Engineer: A histidine, the second of an adjacent pair, sits on a helix of our target, a YceI family protein from Dyadobacter. The binder is a nanobody, numbered sequentially along its chain.

Target: MLAFCMLPFSCIKDHKVEHFIIDKSASAMEWKGYLKDGSGNNGTIKVTGRLFAAEPGMITGGQISFPLSSLININLPTDELKQQLIHHLQSRDFFDMATYPHIRFDIISMVPDKDISHTYHVAGELIMLGKSNPVSFPVKIKLQGERLEVTGETGIDRTLWGMNYASDESAPDGMYVKPGIDVQFKVVALRKVH

Starting nanobody: QVQLQESGGGLVQAGGSLRLSCTYSGQTSSIYLMGWFRQAPGKERETVATIKLSDGSTQYADAVKGRFTISRDNAKDTVYLEMNSLKPEDTAVYYCASWRSVGRSFFQDNWGQGTQVTVSS

The predicted pose of the binder on its target:
Amino acid sequence: MLAFCMLPFSCIKDHKVEHFIIDKSASAMEWKGYLKDGSGNNGTIKVTGRLFAAEPGMITGGQISFPLSSLININLPTDELKQQLIHHLQSRDFFDMATYPHIRFDIISMVPDKDISHTYHVAGELIMLGKSNPVSFPVKIKLQGERLEVTGETGIDRTLWGMNYASDESAPDGMYVKPGIDVQFKVVALRKVH
Amino acid sequence: QVQLQESGGGLVQAGGSLRLSCTYSGQTSSIYLMGWFRQAPGKERETVATIKLSDGSTQYADAVKGRFTISRDNAKDTVYLEMNSLKPEDTAVYYCASWRSVGRSFFQDNWGQGTQVTVSS
């Protein structure tokens, strides 16, 4: 049995982990933050990294990075206000880009939904401000040839990472921003060619 | 949330003048900025003018500089857009909008329902 185990064990039916490289230009994550009454701001951040698959369409893991230098605001009315918001989000009050230039998400598992086709439940570790917390959410996965597309949405509570600026709900309205951040995303990744 | 009500739209000949009003009410204590925006058919909504409520400072789109004036009446909780030397390309639905401050951050608050301005040639 080990008699056919050559240098790389290539005689064994060993499924190599396939890498899919995230296409930054075709991928997007939209973020939304809110005040108490539902008013808010929205924008985007770039998505980079890779996904790991055991077989076509079976994602087993991933290492995803969101460069904070790529934060963009959409809805504010002037470039000056957009820049002021983005600089504030990059500051120590929020993401502290000077210390932590990237948000990271490490995928631990992907479990198929028993009732909804092409739907999977992702579980992973979200790393912000140097702290790791578990998150899970549903996604839809579509594989066409070399192209893998993952879409979904979820919410996160920024205070779980110690991002506490303006997080006291009992404060006056001018000093409160909801802890909940909604995200919506499309991740496109291309099979790595050897 | 701030409630916004526009008025003063209508039909005017090119070269004419019109004054829009936007009355605001509700949770107004944190309003940082008010503005006028417009959307012509088939086009995206664009900024026309903004005014900071704290100090009255203003900004204008290049297309309206020297022709339009934004102002505020603190006693009436009203922002105005005085439009002079109107051109057919100023034809649009004009919207009032507000932004609130939360510490150092700014958030879109609300939009008005819009008022039609039509400039005939």

Analyst: That is the target's His88. Every structure here, and every verdict on binding, is computed rather than measured.

Engineer: The first round is Tyr32→Leu/Gly103→Leu, in the nanobody's CDR1 and CDR3. The starting design has no reliable placement, so their contacts are unknown. True or false: predicted binding changes very little.

Analyst: False; it improves, making this the current lead. Leu103 rests against the target's Ala166 and Met175, while Leu32 finds no consistent partner. Hydrophobic contact at 103 may help, but neither substitution is tested alone.

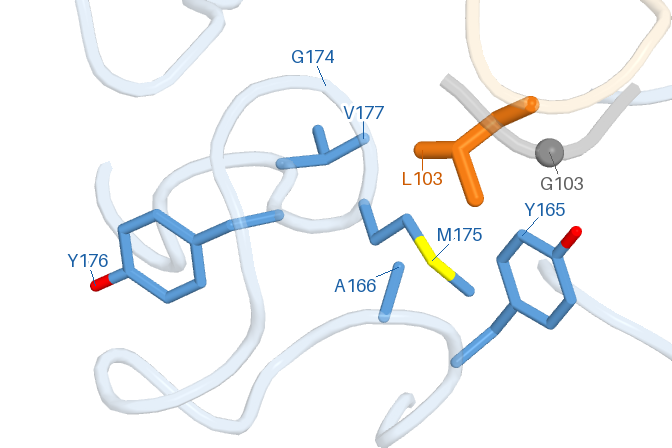
Gly103→Leu near the target's Ala166 and Met175, with the old side chain gray, the new one orange and target residues blue. Each close-up shows one of several predicted models, with close polar atoms joined by dashes; a bond that most other predictions lack is treated as absent in the text.

Engineer: If we swap in Leu103→Pro, replacing that contact with Ala166 and Met175, does the binder hold on differently?

Analyst: Yes, it is predicted to lose hold, and its placement becomes uncertain. Proline reaches less far and restricts the backbone, which may unsettle this version of the loop.

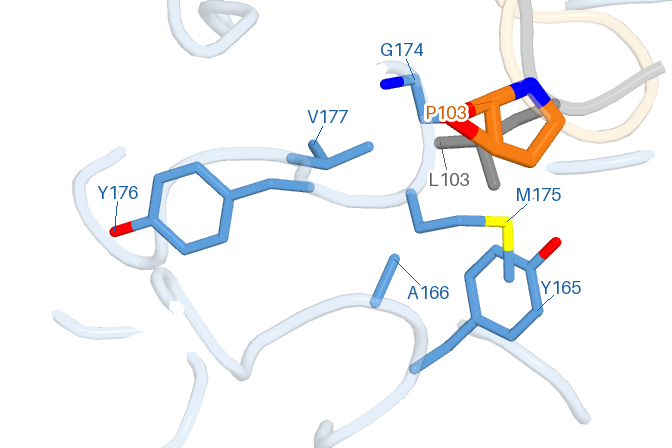
Leu103→Pro near the target's Ala166 and Met175.

Engineer: Is Leu103→Pro/Asp109→Ser predicted to improve on the current lead? Besides that same leucine, it replaces a CDR3 aspartate that grazes the target's Ser39.

Analyst: No, roughly equal, so the lead stays. Pro103 contacts the target's Tyr165, Ala166, Gly174 and Met175, with a backbone hydrogen bond to Tyr165. The bond to His88 passes from the binder's Ser105 to its Arg104 backbone. Ser109 apparently offsets the proline's cost, though its faint contact with Ser39 doesn't explain how.

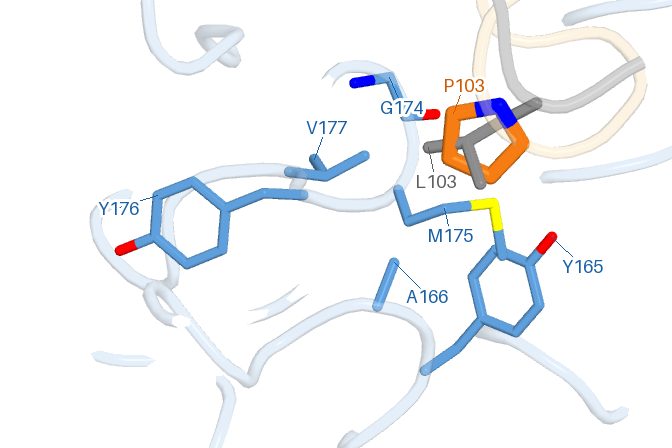
Leu103→Pro near the target's Tyr165, Ala166, Gly174 and Met175.

Engineer: Next is Leu33→Phe/Ser105→Arg. In CDR1, Leu33 touches the target's Pro77, Thr78 and Leu81; in CDR3, Ser105 touches Gln84 and hydrogen-bonds to His88. True or false: predicted binding barely moves.

Analyst: False; it deteriorates sharply, leaving no dependable arrangement. Both side chains grow, so either could crowd the target.

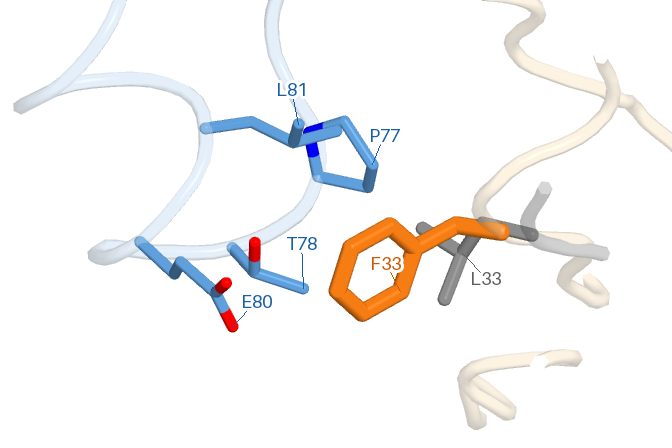
Leu33→Phe near the target's Pro77, Thr78 and Leu81.

Engineer: Does Ser105→Thr alone, at that spot against Gln84 and His88, alter the hold?

Analyst: Yes, the modelled hold weakens and the docking is uncertain. Threonine keeps the hydroxyl but adds a methyl branch, suggesting little room beside the helix.

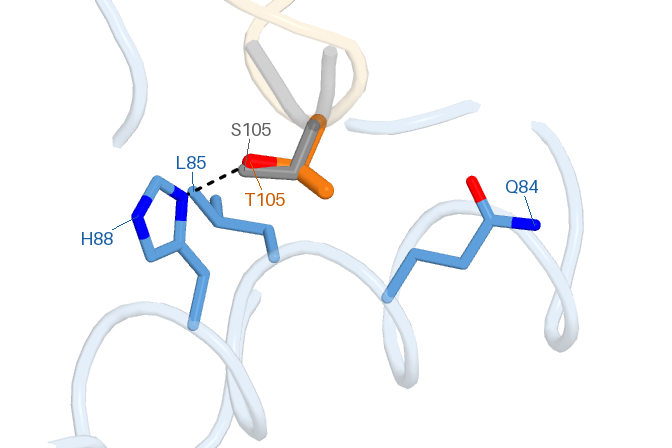
Ser105→Thr near the target's Gln84, Leu85 and His88.

Engineer: Is Arg104→Lys/Ser105→Val a predicted improvement? It replaces the same serine and its neighbor, which forms a salt bridge with the target's Asp93.

Analyst: No, a step backward, with no settled binding mode. Lysine keeps the charge with less reach, and valine branches like threonine. Either could be responsible.

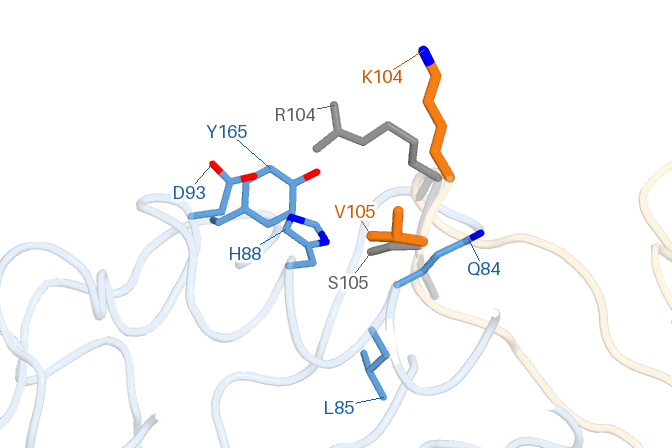
Arg104→Lys/Ser105→Val near the target's Gln84, His88 and Asp93.

Engineer: Take Leu103→Glu/Ser105→Gln, changing the residues against Met175 and His88. True or false: predicted binding stays much the same.

Analyst: False; it falls steeply, and the binder cannot be placed reliably. Plausibly, a charge suits the greasy methionine poorly, and glutamine is too long for 105.

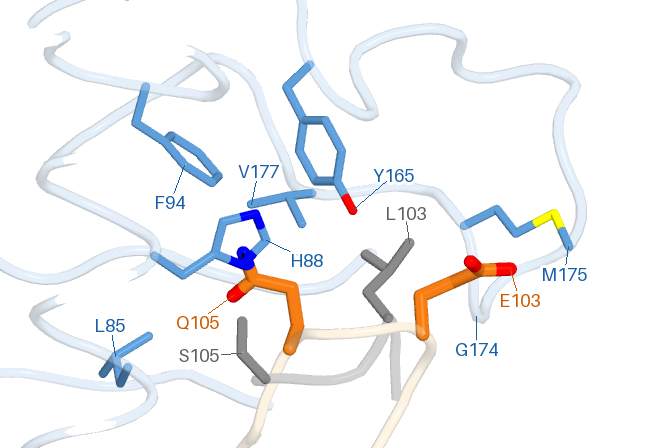
Leu103→Glu/Ser105→Gln near the target's His88, Tyr165 and Met175.

Engineer: Does Leu103→Trp/Phe106→Met change the grip? Leu103 meets Ala166 and Met175, while CDR3's Phe106 nestles among the target's Leu35, Leu85, His88, Phe94 and Val177.

Analyst: Yes, the predicted grip is far weaker, with no trustworthy placement. Tryptophan may be too bulky, or flexible methionine may fill that hydrophobic cluster less well than a ring.

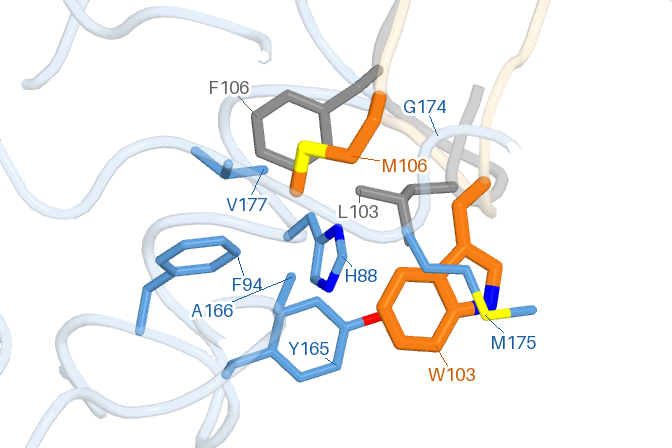
Leu103→Trp/Phe106→Met near the target's Phe94, Met175 and Val177.

Engineer: Is Ser105→Gly, which removes the side chain contacting Gln84 and His88, predicted to beat the current lead?

Analyst: Yes, by a large margin, and it becomes the lead. Gly105 only brushes the target's Gln84 and Leu85, and Leu103 leaves Ala166, but the binder's Arg104 backbone now hydrogen-bonds to His88. Glycine's small size and flexibility probably let the loop settle against the helix.

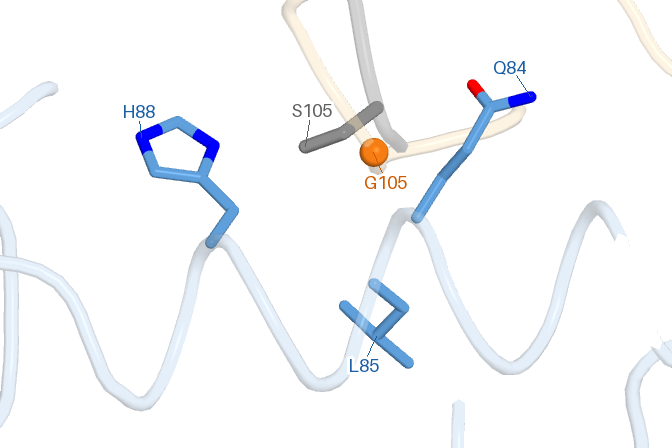
Ser105→Gly near the target's Gln84, Leu85 and His88.

Engineer: Now Trp99→Phe, where the CDR3 tryptophan covers the target's Pro77 and Leu81. True or false: predicted binding hardly changes.

Analyst: False; it deteriorates. Phe99 keeps Pro77 but loses Leu81, and the binder's Phe107 loses Gln84. The smaller ring seems to cover this patch less well.

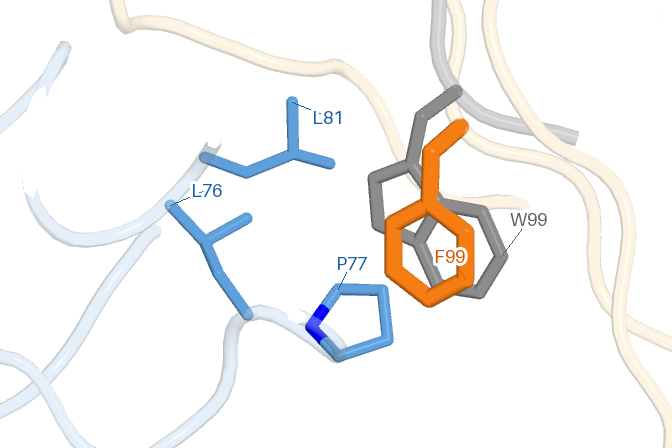
Trp99→Phe near the target's Leu76, Pro77 and Leu81.

Engineer: If we swap in Gly105→Ala, where glycine skims Gln84 and Leu85, is the hold different?

Analyst: Yes, it is predicted to be much weaker. Ala105 presses on the target's Gln84 and His88, and Leu103 regains Ala166, but Arg104 loses its backbone bond to His88. Even one methyl appears to prop the loop away, despite the added contacts.

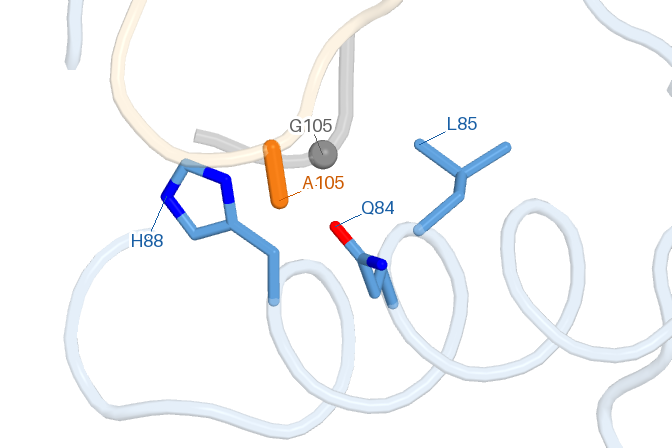
Gly105→Ala near the target's Gln84, Leu85 and His88.

Engineer: Is Leu32→Tyr/Asp109→Thr a predicted improvement? Leu32 has no regular partner, and Asp109 just reaches the target's Ser39.

Analyst: Yes, an improvement, and the new lead. The restored Tyr32 hydrogen-bonds to the target's Glu80 and Gln84 and lies against Glu80 and Leu81. Thr109 still grazes Ser39, while the binder's Leu33 loses Thr78 and Phe107 loses Gln84. Tyrosine's ring and hydroxyl seem suited to this partly polar helix face, though threonine may contribute.

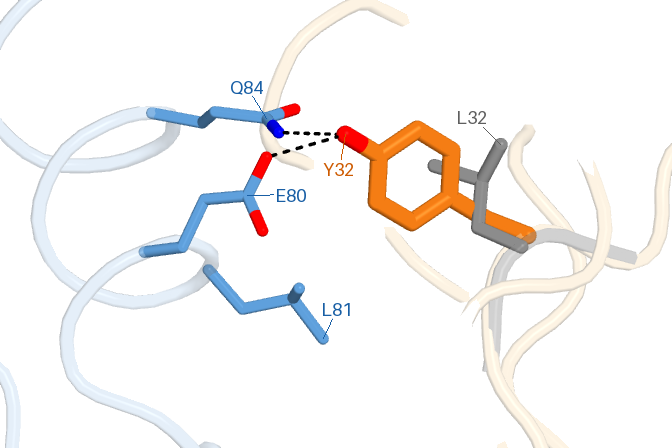
Leu32→Tyr near the target's Glu80, Leu81 and Gln84.

Engineer: Consider Trp99→Tyr/Thr109→Ser, replacing the ring on Pro77 and Leu81 and the threonine near Ser39. True or false: predicted binding changes very little.

Analyst: True, so the lead stays. Tyr99 lies on the target's Leu76 and Pro77, and Ser109 lightly touches Asp37 and Ser39. Gaining Leu76 may make up for losing Leu81, as phenylalanine did not, but the serine's share is unknown.

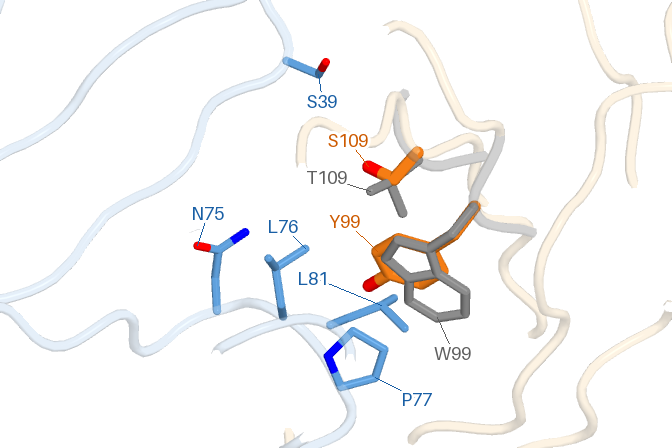
Trp99→Tyr/Thr109→Ser near the target's Ser39, Leu76, Pro77 and Leu81.

Engineer: Does Arg104→Leu/Gly105→Ser affect the hold? Arg104 leans on His88 and bonds to it through the backbone; Gly105 skims Leu76, Gln84 and Leu85.

Analyst: Yes, the computed hold drops greatly. Ser105 takes over the bond to the target's His88, Leu104 scarcely reaches Gln84, and the binder's Tyr32 loses its packing against Glu80 and its bond to Gln84. This fits glycine's earlier advantage over serine, though losing arginine may also hurt.

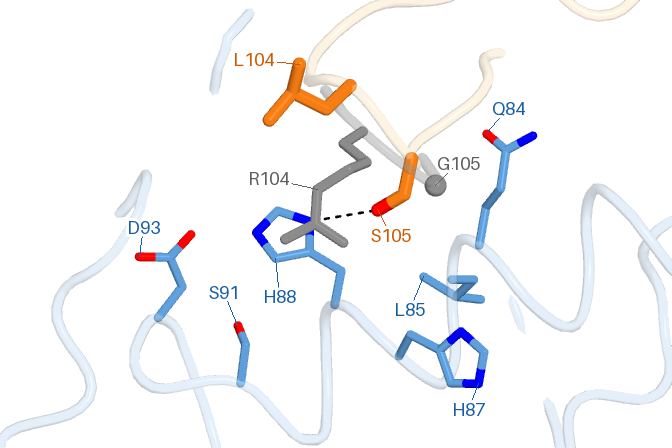
Arg104→Leu/Gly105→Ser near the target's Gln84, His88 and Asp93.

Engineer: Is Leu103→Arg predicted to be an improvement? In the current lead, that leucine sits against the target's Tyr165 and Met175.

Analyst: No, a large step backward. Arg103 keeps only Met175, although the binder's Arg104 gains a hydrogen bond to the target's Ser91. A long, charged side chain probably suits this nonpolar patch poorly.

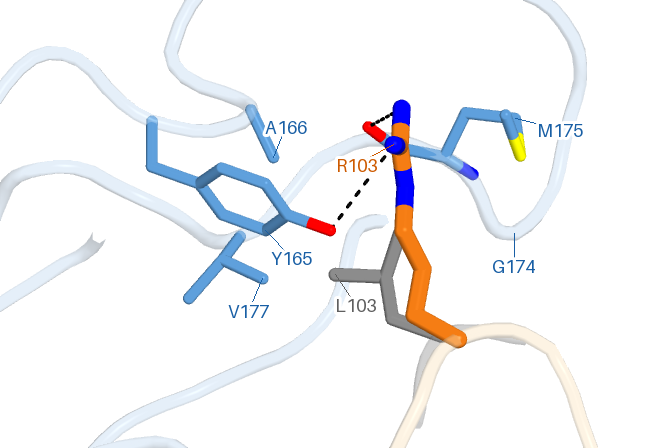
Leu103→Arg near the target's Tyr165 and Met175.

Engineer: Then Lys52→Ser/Gly105→Trp. In CDR2, Lys52 forms a salt bridge with the target's Glu80, and Gly105 lies by Leu76, Gln84 and Leu85. True or false: predicted binding is nearly unchanged.

Analyst: False; it deteriorates greatly, and no credible placement emerges. Tryptophan is unlikely to fit where alanine is costly, and the salt bridge goes too, so the effects can't be separated.

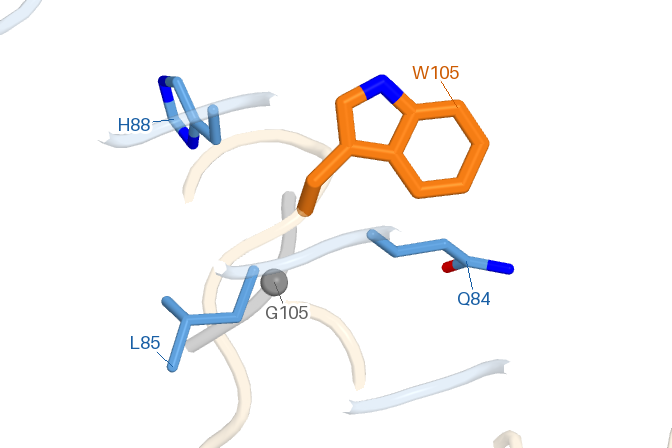
Gly105→Trp near the target's Gln84, Leu85 and His88.

Engineer: Which design comes out best overall?

Analyst: The one carrying Gly103→Leu/Ser105→Gly/Asp109→Thr, with the original Tyr32 restored. It is predicted to bind far better than the start, with a confidently modelled interface.

Final nanobody: QVQLQESGGGLVQAGGSLRLSCTYSGQTSSIYLMGWFRQAPGKERETVATIKLSDGSTQYADAVKGRFTISRDNAKDTVYLEMNSLKPEDTAVYYCASWRSVLRGFFQTNWGQGTQVTVSS

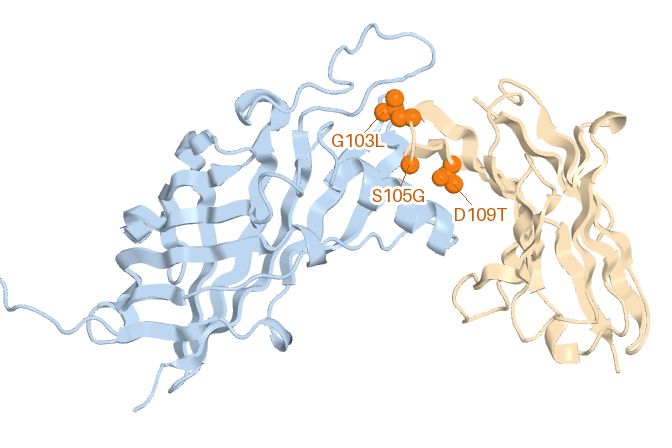
The final complex, with the target pale blue, the binder pale orange and side chains that differ from the start as orange spheres.

Engineer: So what does this target want from a binder?

Analyst: The predictions favor a CDR3 that lies close against the target's helix, with glycine at 105 and the Arg104 backbone bonded to His88. Beside them, they favor a medium-sized hydrophobic side chain, Leu103, against the target's Tyr165 and Met175, and the ring of Phe106 among Leu35, Leu85, Phe94 and Val177, though Phe106 is never changed alone.

The target's Pro77 and Leu81 take hydrophobic cover from the binder's Leu33 and Trp99, with tyrosine a possible alternative at 99. Its Glu80 has polar partners in Tyr32 and Lys52, and Tyr32 also bonds to Gln84. Position 109 makes little contact and appears to accept small polar residues. The predictions argue against phenylalanine at 99, charge at 103 and, most consistently, any side chain at 105.